The target is the phosphocarrier protein HPr from Bacillota.

Target sequence: MHTVRLESRYGAADGLTPPIAAKIAECASKYKAHLSIVAGGRMTQIESLISVLSMDLRRGLPLTIVAEGPDAEAAAEDMRKLIEG

Starting binder sequence: SDEKEEKETIALLALAALEEGRREGWMSEDLARFAEENAKEFLRLFLKDLEKFEEAFEKFFEKHPEELKELFKKAAEKYPEFQPAYDYIMSR

The predicted pose of the binder on its target:
């Protein structure tokens, strides 16, 4: 099992808007890897729209993208680009 | 606009309630199958054309009105953030 950790920072000025939340969920659904976001000391697994909506993402918030699975690098990089805006 | 942002929020919460209902087993087999078959299309429409999403969701609602109202009630009971979606569907 392959694990990737990428440091990132949330980029969208208006925080976690509905279109961005939907894009995060769609992004995660494209990969076999399991994605999580660590922010503010909390780890959130990106397993559903509810999981995504539970996060308090604001512009500039430092976070870590964690991906575990056979395509973990591609998944983490794709998610990082989305997160950074 | 604030009105568009509110519509996007309600639409996204409706999608999330459908996902949660499938995960939690809150749906009949017929509703769960229908929701699963349409899940990717609903997400695609939400991202590309909110008005078309609203039309598709309304047709879906018309087929299962009472069950969807109950589903959204359960979602709002478990997750207070879902109250706007519950209010929307009950206003129907």

All structures described here are computed, and the effect of each change on binding is inferred from those predictions rather than measured.

## Step 1: E81M

E81M, in the binder's fifth helix, raises predicted affinity over the starting design. Glu81 makes no consistent contact with the target, whereas Met81 rests against the target's Leu53. A flexible, nonpolar side chain probably suits this exposed leucine better than a carboxylate does. The variant becomes the baseline.

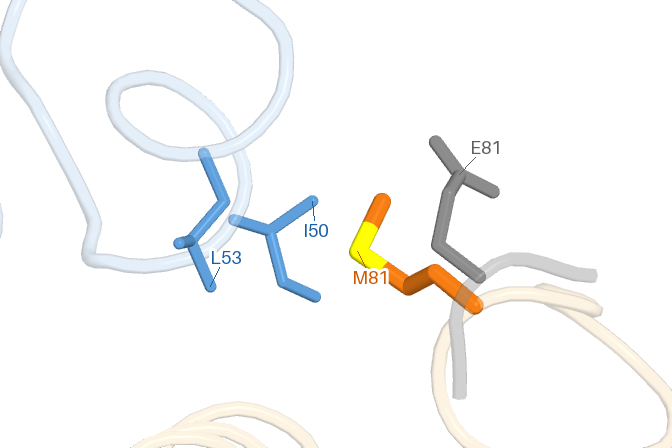
E81M is shown beside the target's Ile50 and Leu53, with the old side chain in gray, the new one in orange and target residues in blue. Dashes in these pictures mark polar contacts in a single prediction; a bond that most other predictions lack is treated as absent in the text.

## Step 2: L15P

L15P, in the binder's first helix, causes a large predicted loss. Leu15 only grazes the target's Leu49, and the proline variant cannot be placed reliably on the target. So marginal a contact is unlikely to account for the result. More probably, proline, which lacks a backbone amide hydrogen, distorts a helix that supplies much of the interface. Leu15 is retained.

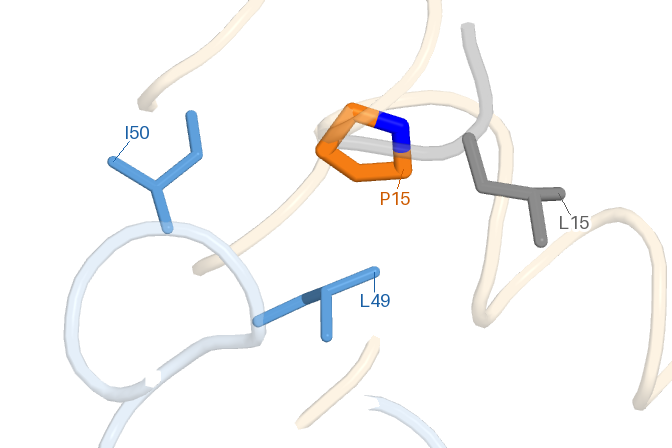
L15P is shown with the target's Leu49 and Ile50.

## Step 3: E8Y

With E8Y, earlier in the same helix, the binder is predicted to bind more weakly. Its Glu8 lies against the target's Pro18 and Pro19, presumably through the methylene groups of the side chain. Aromatic rings often stack well on proline, but here tyrosine leaves the binding mode uncertain, perhaps because the rigid ring fits poorly where the slimmer glutamate sits. The baseline is unchanged.

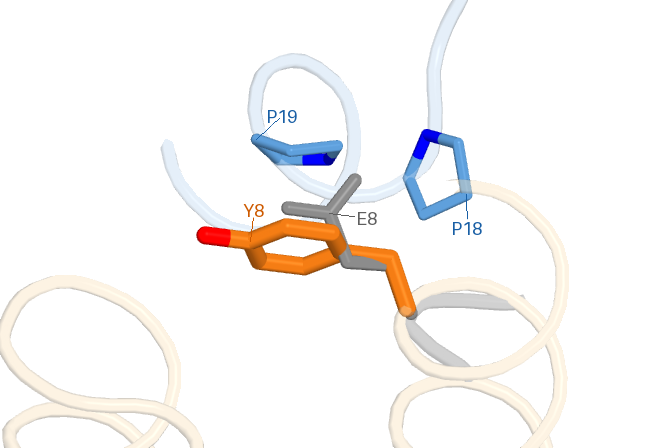
E8Y is shown next to the target's Pro18 and Pro19.

## Step 4: L15D+L43F+L47D

Predicted affinity falls sharply with L15D+L43F+L47D. In the baseline, the binder's Leu15 brushes the target's Leu49. In the binder's second helix, Leu43 meets the target's Ala22 and Glu26, and Leu47 meets Ala22, Lys23 and Glu26.

The variant yields no dependable arrangement of the two chains. The aspartates put negative charge on a largely nonpolar face, one of them near the target's Glu26, and phenylalanine adds bulk beside the target helix. Any of these could contribute, and none is carried forward.

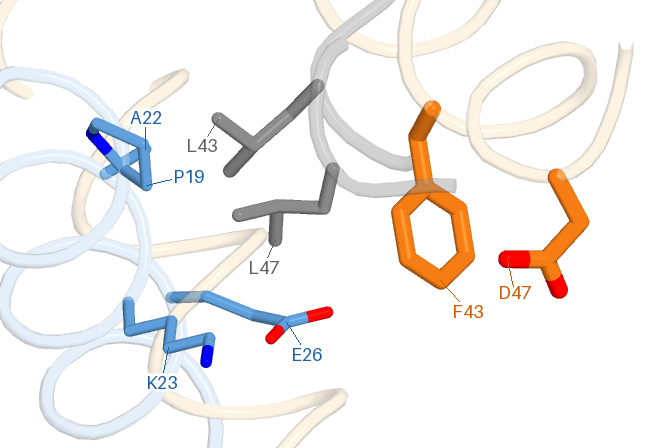
L47D and L43F are shown with the target's Pro19, Ala22, Lys23 and Glu26, with the variant laid onto the earlier design's pose.

## Step 5: L43F+F46M+L47A

L43F+F46M+L47A, all in the second helix, is predicted to bind far more weakly than the baseline. The three original side chains surround the target's Ala22, with the binder's Phe46 also reaching Pro18 and the two leucines extending to Glu26. After the changes, the binder's position on the target is unresolved.

All three replacements are nonpolar, which suggests that this patch needs a matching shape as well as hydrophobicity. L43F appears in both this step and step 4, but it is not tested alone and cannot be singled out. The baseline stands.

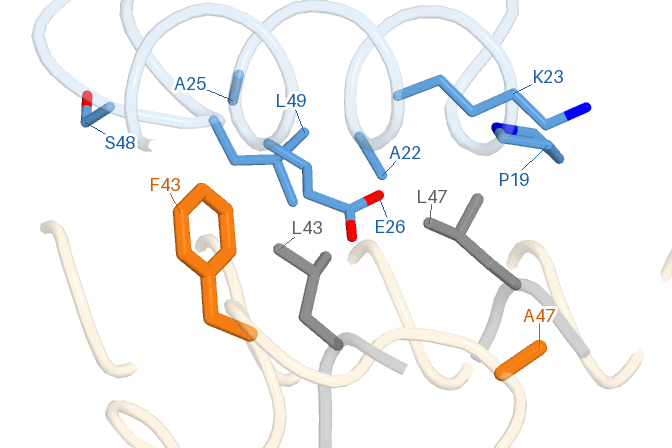
L43F and L47A are shown with the target's Pro19, Ala22, Lys23, Ala25, Glu26, Ser48 and Leu49.

## Step 6: M81L

M81L lowers predicted affinity. The binder's Met81 touches the target's Leu53, but Leu81, like the original glutamate, holds no stable contact. Nonpolar character alone therefore seems insufficient at this position in the fifth helix. Methionine is longer than leucine and unbranched, which may let it span the gap to the target. Met81 stays.

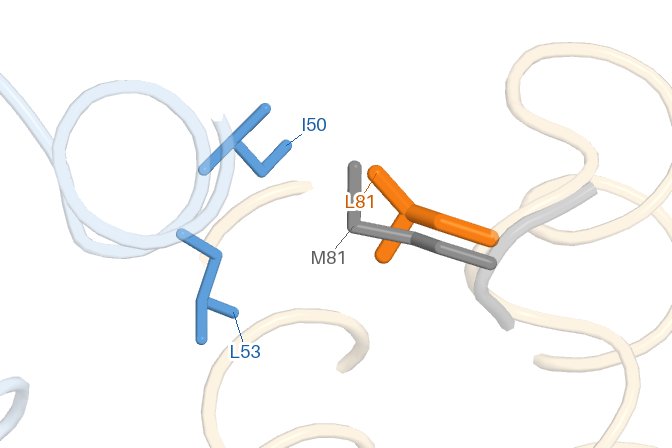
M81L is shown near the target's Ile50 and Leu53.

## Step 7: L12A

A predicted loss follows L12A in the first helix. The binder's Leu12 sits among the target's Pro18, Leu49 and Leu53, bridging two helical segments. With alanine, the model no longer settles on a convincing complex. A single methyl group probably leaves too much of this nonpolar hollow unfilled, and the change is dropped.

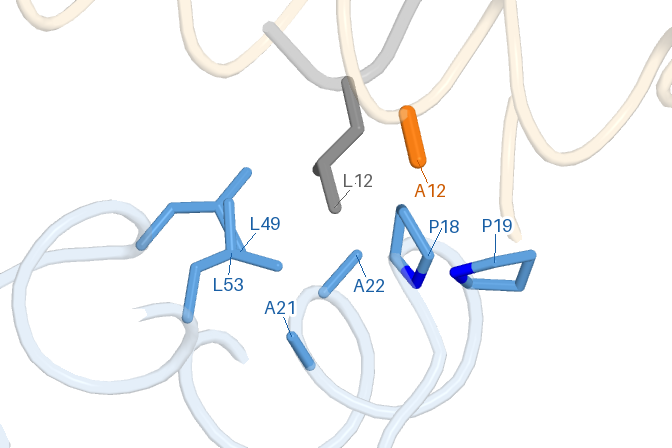
L12A is shown among the target's Pro18, Pro19, Ala21, Ala22, Leu49 and Leu53.

## Step 8: A14G+K48E+Y86K

A14G+K48E+Y86K gives a predicted gain. These binder positions lie in the first, second and fifth helices, respectively, and none has a persistent target contact before or after the change. The contacts thus do not explain the result. An indirect effect on helix packing or surface charge is possible, but it cannot be assigned to any one change. All three enter the baseline.

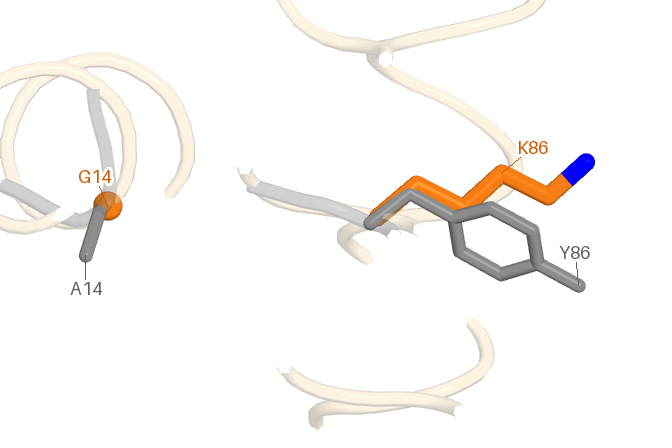
A14G and Y86K are shown, with no target residue close enough to be drawn.

## Step 9: A32E

Predicted affinity falls with A32E, in the binder's second helix. Neither Ala32 nor Glu32 engages the target, but contacts shift elsewhere: the binder's Leu12 picks up the target's Ala22, while its Leu47 loses Pro19. The larger, charged side chain may slightly alter how the binder's helices sit, although this exchange of contacts does not clearly account for the loss. Ala32 is kept.

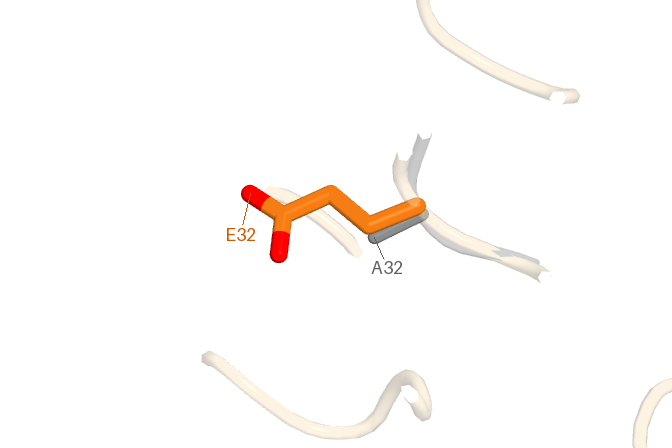
A32E is shown, with no target residue near enough to appear.

## Step 10: E8Y+A16W+E20L

E8Y+A16W+E20L produces a large predicted loss. Along the binder's first helix, Glu8 contacts the target's Pro18 and Pro19, Ala16 contacts Leu49, and Glu20 contacts Ile50. No credible binding mode emerges for the variant.

E8Y is already unfavorable alone on an earlier baseline, in step 3. Tryptophan may also crowd the target's Leu49, which is close enough for an alanine to touch. Leucine would seem a natural partner for the target's Ile50, but its own effect cannot be separated from the others. The baseline keeps all three original residues.

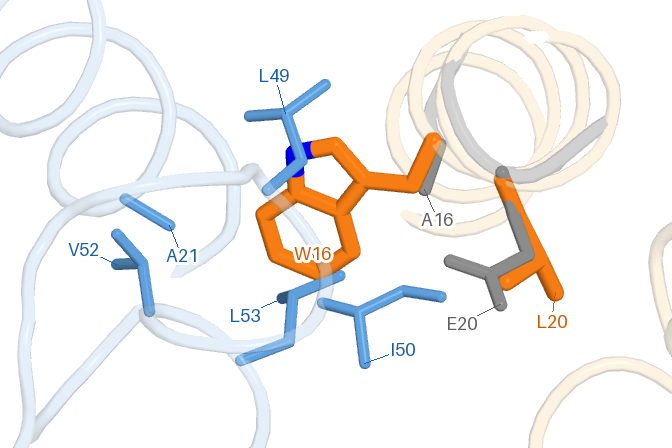
A16W and E20L are shown with the target's Ala21, Leu49, Ile50, Val52 and Leu53, with the variant laid onto the earlier design's pose.

## Step 11: L47I

The binder is predicted to bind more tightly with L47I. In the current baseline, Leu47 in the second helix contacts the target's Pro19, Ala22 and Lys23. Ile47 keeps Ala22 and Lys23 and exchanges Pro19 for Glu26.

The two side chains have the same size and similar hydrophobicity, so the gain probably comes from shape. Isoleucine branches nearer the backbone and may fit better against the target's Ala22 and the aliphatic parts of Lys23 and Glu26. Reaching Glu26 is unlikely to be the whole explanation, since Leu47 does so in an earlier baseline. The change is carried forward.

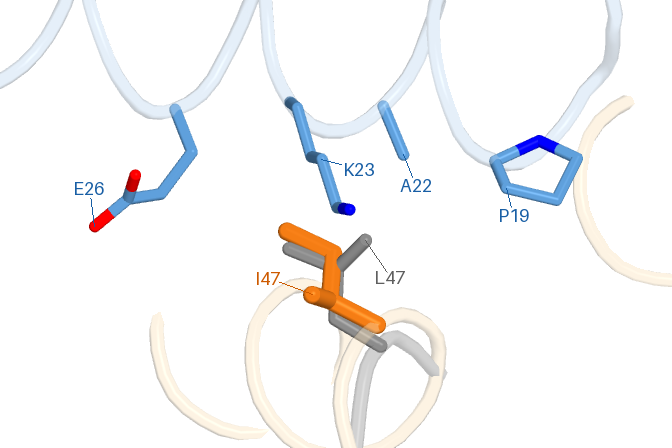
L47I is shown against the target's Pro19, Ala22, Lys23 and Glu26.

## Step 12: T9R

Predicted affinity rises with T9R, in the first helix. The binder's Thr9 makes only glancing contact with the target's Pro18, whereas Arg9 lies against it. The long aliphatic portion of arginine may cover the proline ring while leaving the charged end in solvent. The binder's Met81 loses its contact with the target's Leu53, so that contact is not required for a predicted gain. Arg9 joins the baseline.

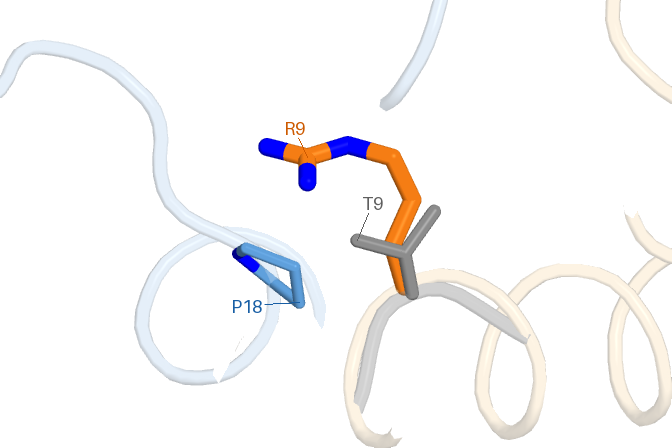
T9R is shown beside the target's Pro18.

## Step 13: P84E

P84E, in the binder's fifth helix, results in a predicted loss. Position 84 has no lasting contact with the target as either proline or glutamate. The binder's Met81 regains the target's Leu53, so the contacts offer no explanation for the decline. Proline may help set the local backbone shape near the start of this helix, and it is retained.

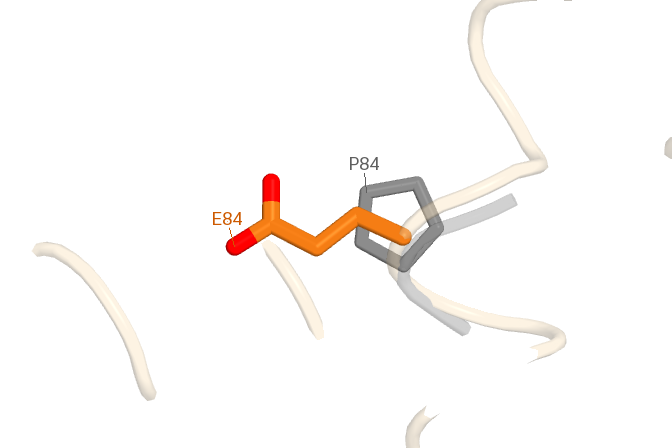
P84E is shown, with no target residue within drawing range.

## Step 14: A11G+L12V

A11G+L12V, at adjacent positions in the first helix, raises predicted affinity. Binder position 11 does not engage the target in either form. Leu12 contacts the target's Pro18, Ala22 and Leu49 in the baseline, whereas Val12 contacts Pro18 and Leu53. Elsewhere, the binder's Met81 returns to the target's Leu53, its Arg9 leaves Pro18, and its Glu19 no longer presses against Leu49.

Together with the predicted loss for alanine in step 7, this suggests that position 12 needs some branched, nonpolar bulk, though not necessarily as much as leucine provides. The smaller pair may let the helix settle differently on the target, but neither change can be credited alone. Both become part of the baseline.

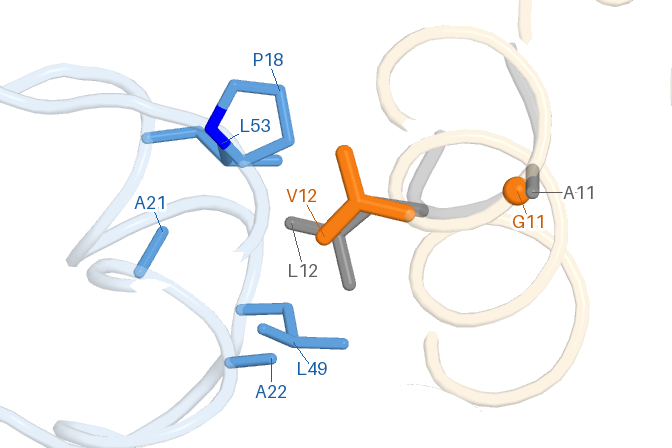
L12V and A11G are shown with the target's Pro18, Ala21, Ala22, Leu49 and Leu53.

## Step 15: E62R

E62R leaves predicted affinity essentially unchanged. Position 62 lies in the binder's third helix and forms no regular contact with the target as either glutamate or arginine. The charge reversal is probably too far from the interface to matter, and the baseline keeps Glu62.

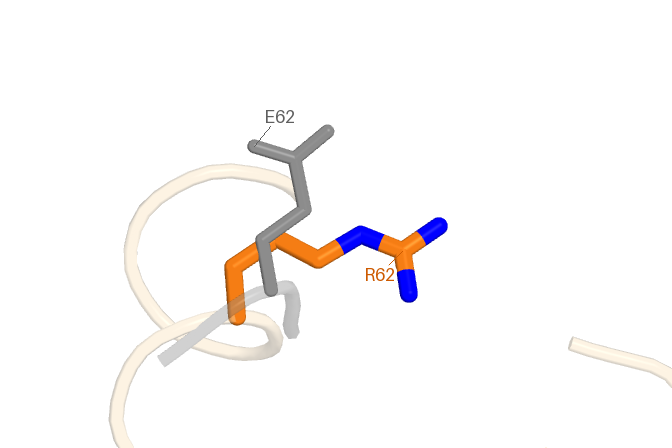
E62R is shown, with no target residue close enough to include.

## Step 16: E19P

With E19P, predicted affinity drops steeply. The binder's Glu19, in the first helix, lies against the target's loop residue Ser48 and forms a hydrogen bond to the backbone of Leu49. The proline variant has no well-defined position on the target. Proline's side chain cannot make this hydrogen bond and is also likely to disrupt the helix, and the two effects cannot be distinguished here. Glu19 is retained.

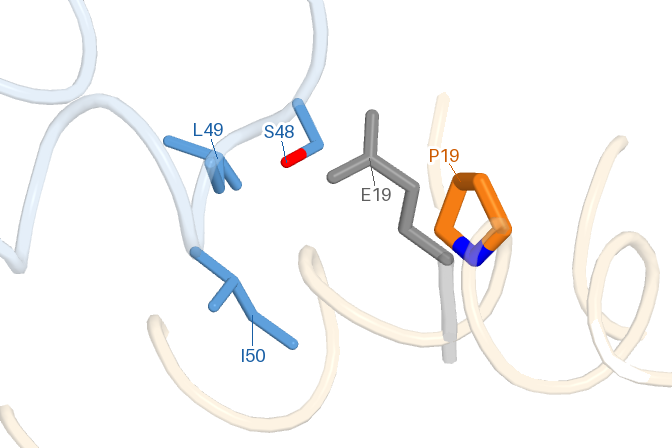
E19P is shown with the target's Ser48, Leu49 and Ile50, with the variant laid onto the earlier design's pose.

## The resulting design

The best design is the baseline from step 14, which carries T9R+A11G+L12V+A14G+L47I+K48E+E81M+Y86K. It is predicted to bind far more tightly than the starting design, and its interface is modelled with confidence.

Final binder sequence: SDEKEEKERIGVLGLAALEEGRREGWMSEDLARFAEENAKEFLRLFIEDLEKFEEAFEKFFEKHPEELKELFKKAAEKYPMFQPAKDYIMSR

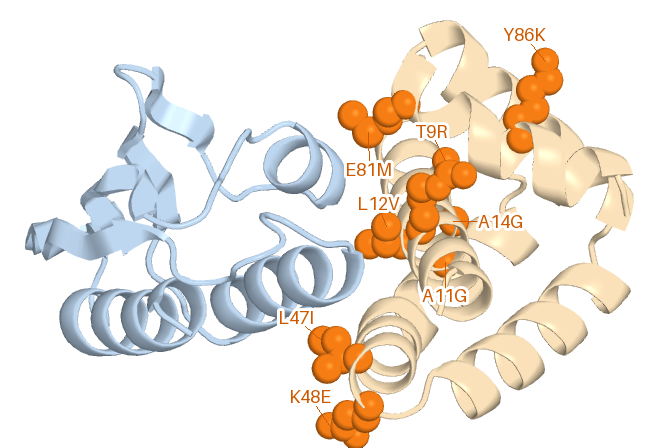
The whole final complex is shown with the target in pale blue, the binder in pale orange and the side chains that differ from the start as orange spheres.

## What the predictions favor against HPr

The predictions favor a closely fitted, mostly nonpolar face that covers two neighboring patches of the target. On the helix running through the target's Pro18 to Glu26, the binder's Leu43, Phe46 and Ile47 enclose Ala22, and its Glu8 lies across Pro18 and Pro19. Isoleucine is preferred to leucine at position 47, and glutamate to tyrosine at position 8. Arginine is preferred to threonine at position 9, although its contact with the target's Pro18 does not persist in the final design.

The second patch comprises the target's Ser48, Leu49, Ile50 and Leu53. The binder's small Ala16 sits against Leu49, and its Glu19 supplies a hydrogen bond to that residue's backbone. The binder's Glu20, Tyr79 and Phe82 gather around Ile50, while Leu53 is better served by a long, flexible methionine at position 81 than by leucine or glutamate. Between the patches, binder position 12 favors a branched, nonpolar side chain, with valine alongside Gly11 the best arrangement tried.

The clearest things to avoid are proline within the binder's first helix and trimming position 12 to alanine. Combinations that add aromatic bulk at positions 16 or 43, or put aspartate on the nonpolar face, also bring large predicted losses, though their individual contributions are unresolved. Positions outside the interface still deserve care: glutamate at 32 or 84 lowers predicted affinity, whereas the charge reversal at 62 makes little difference.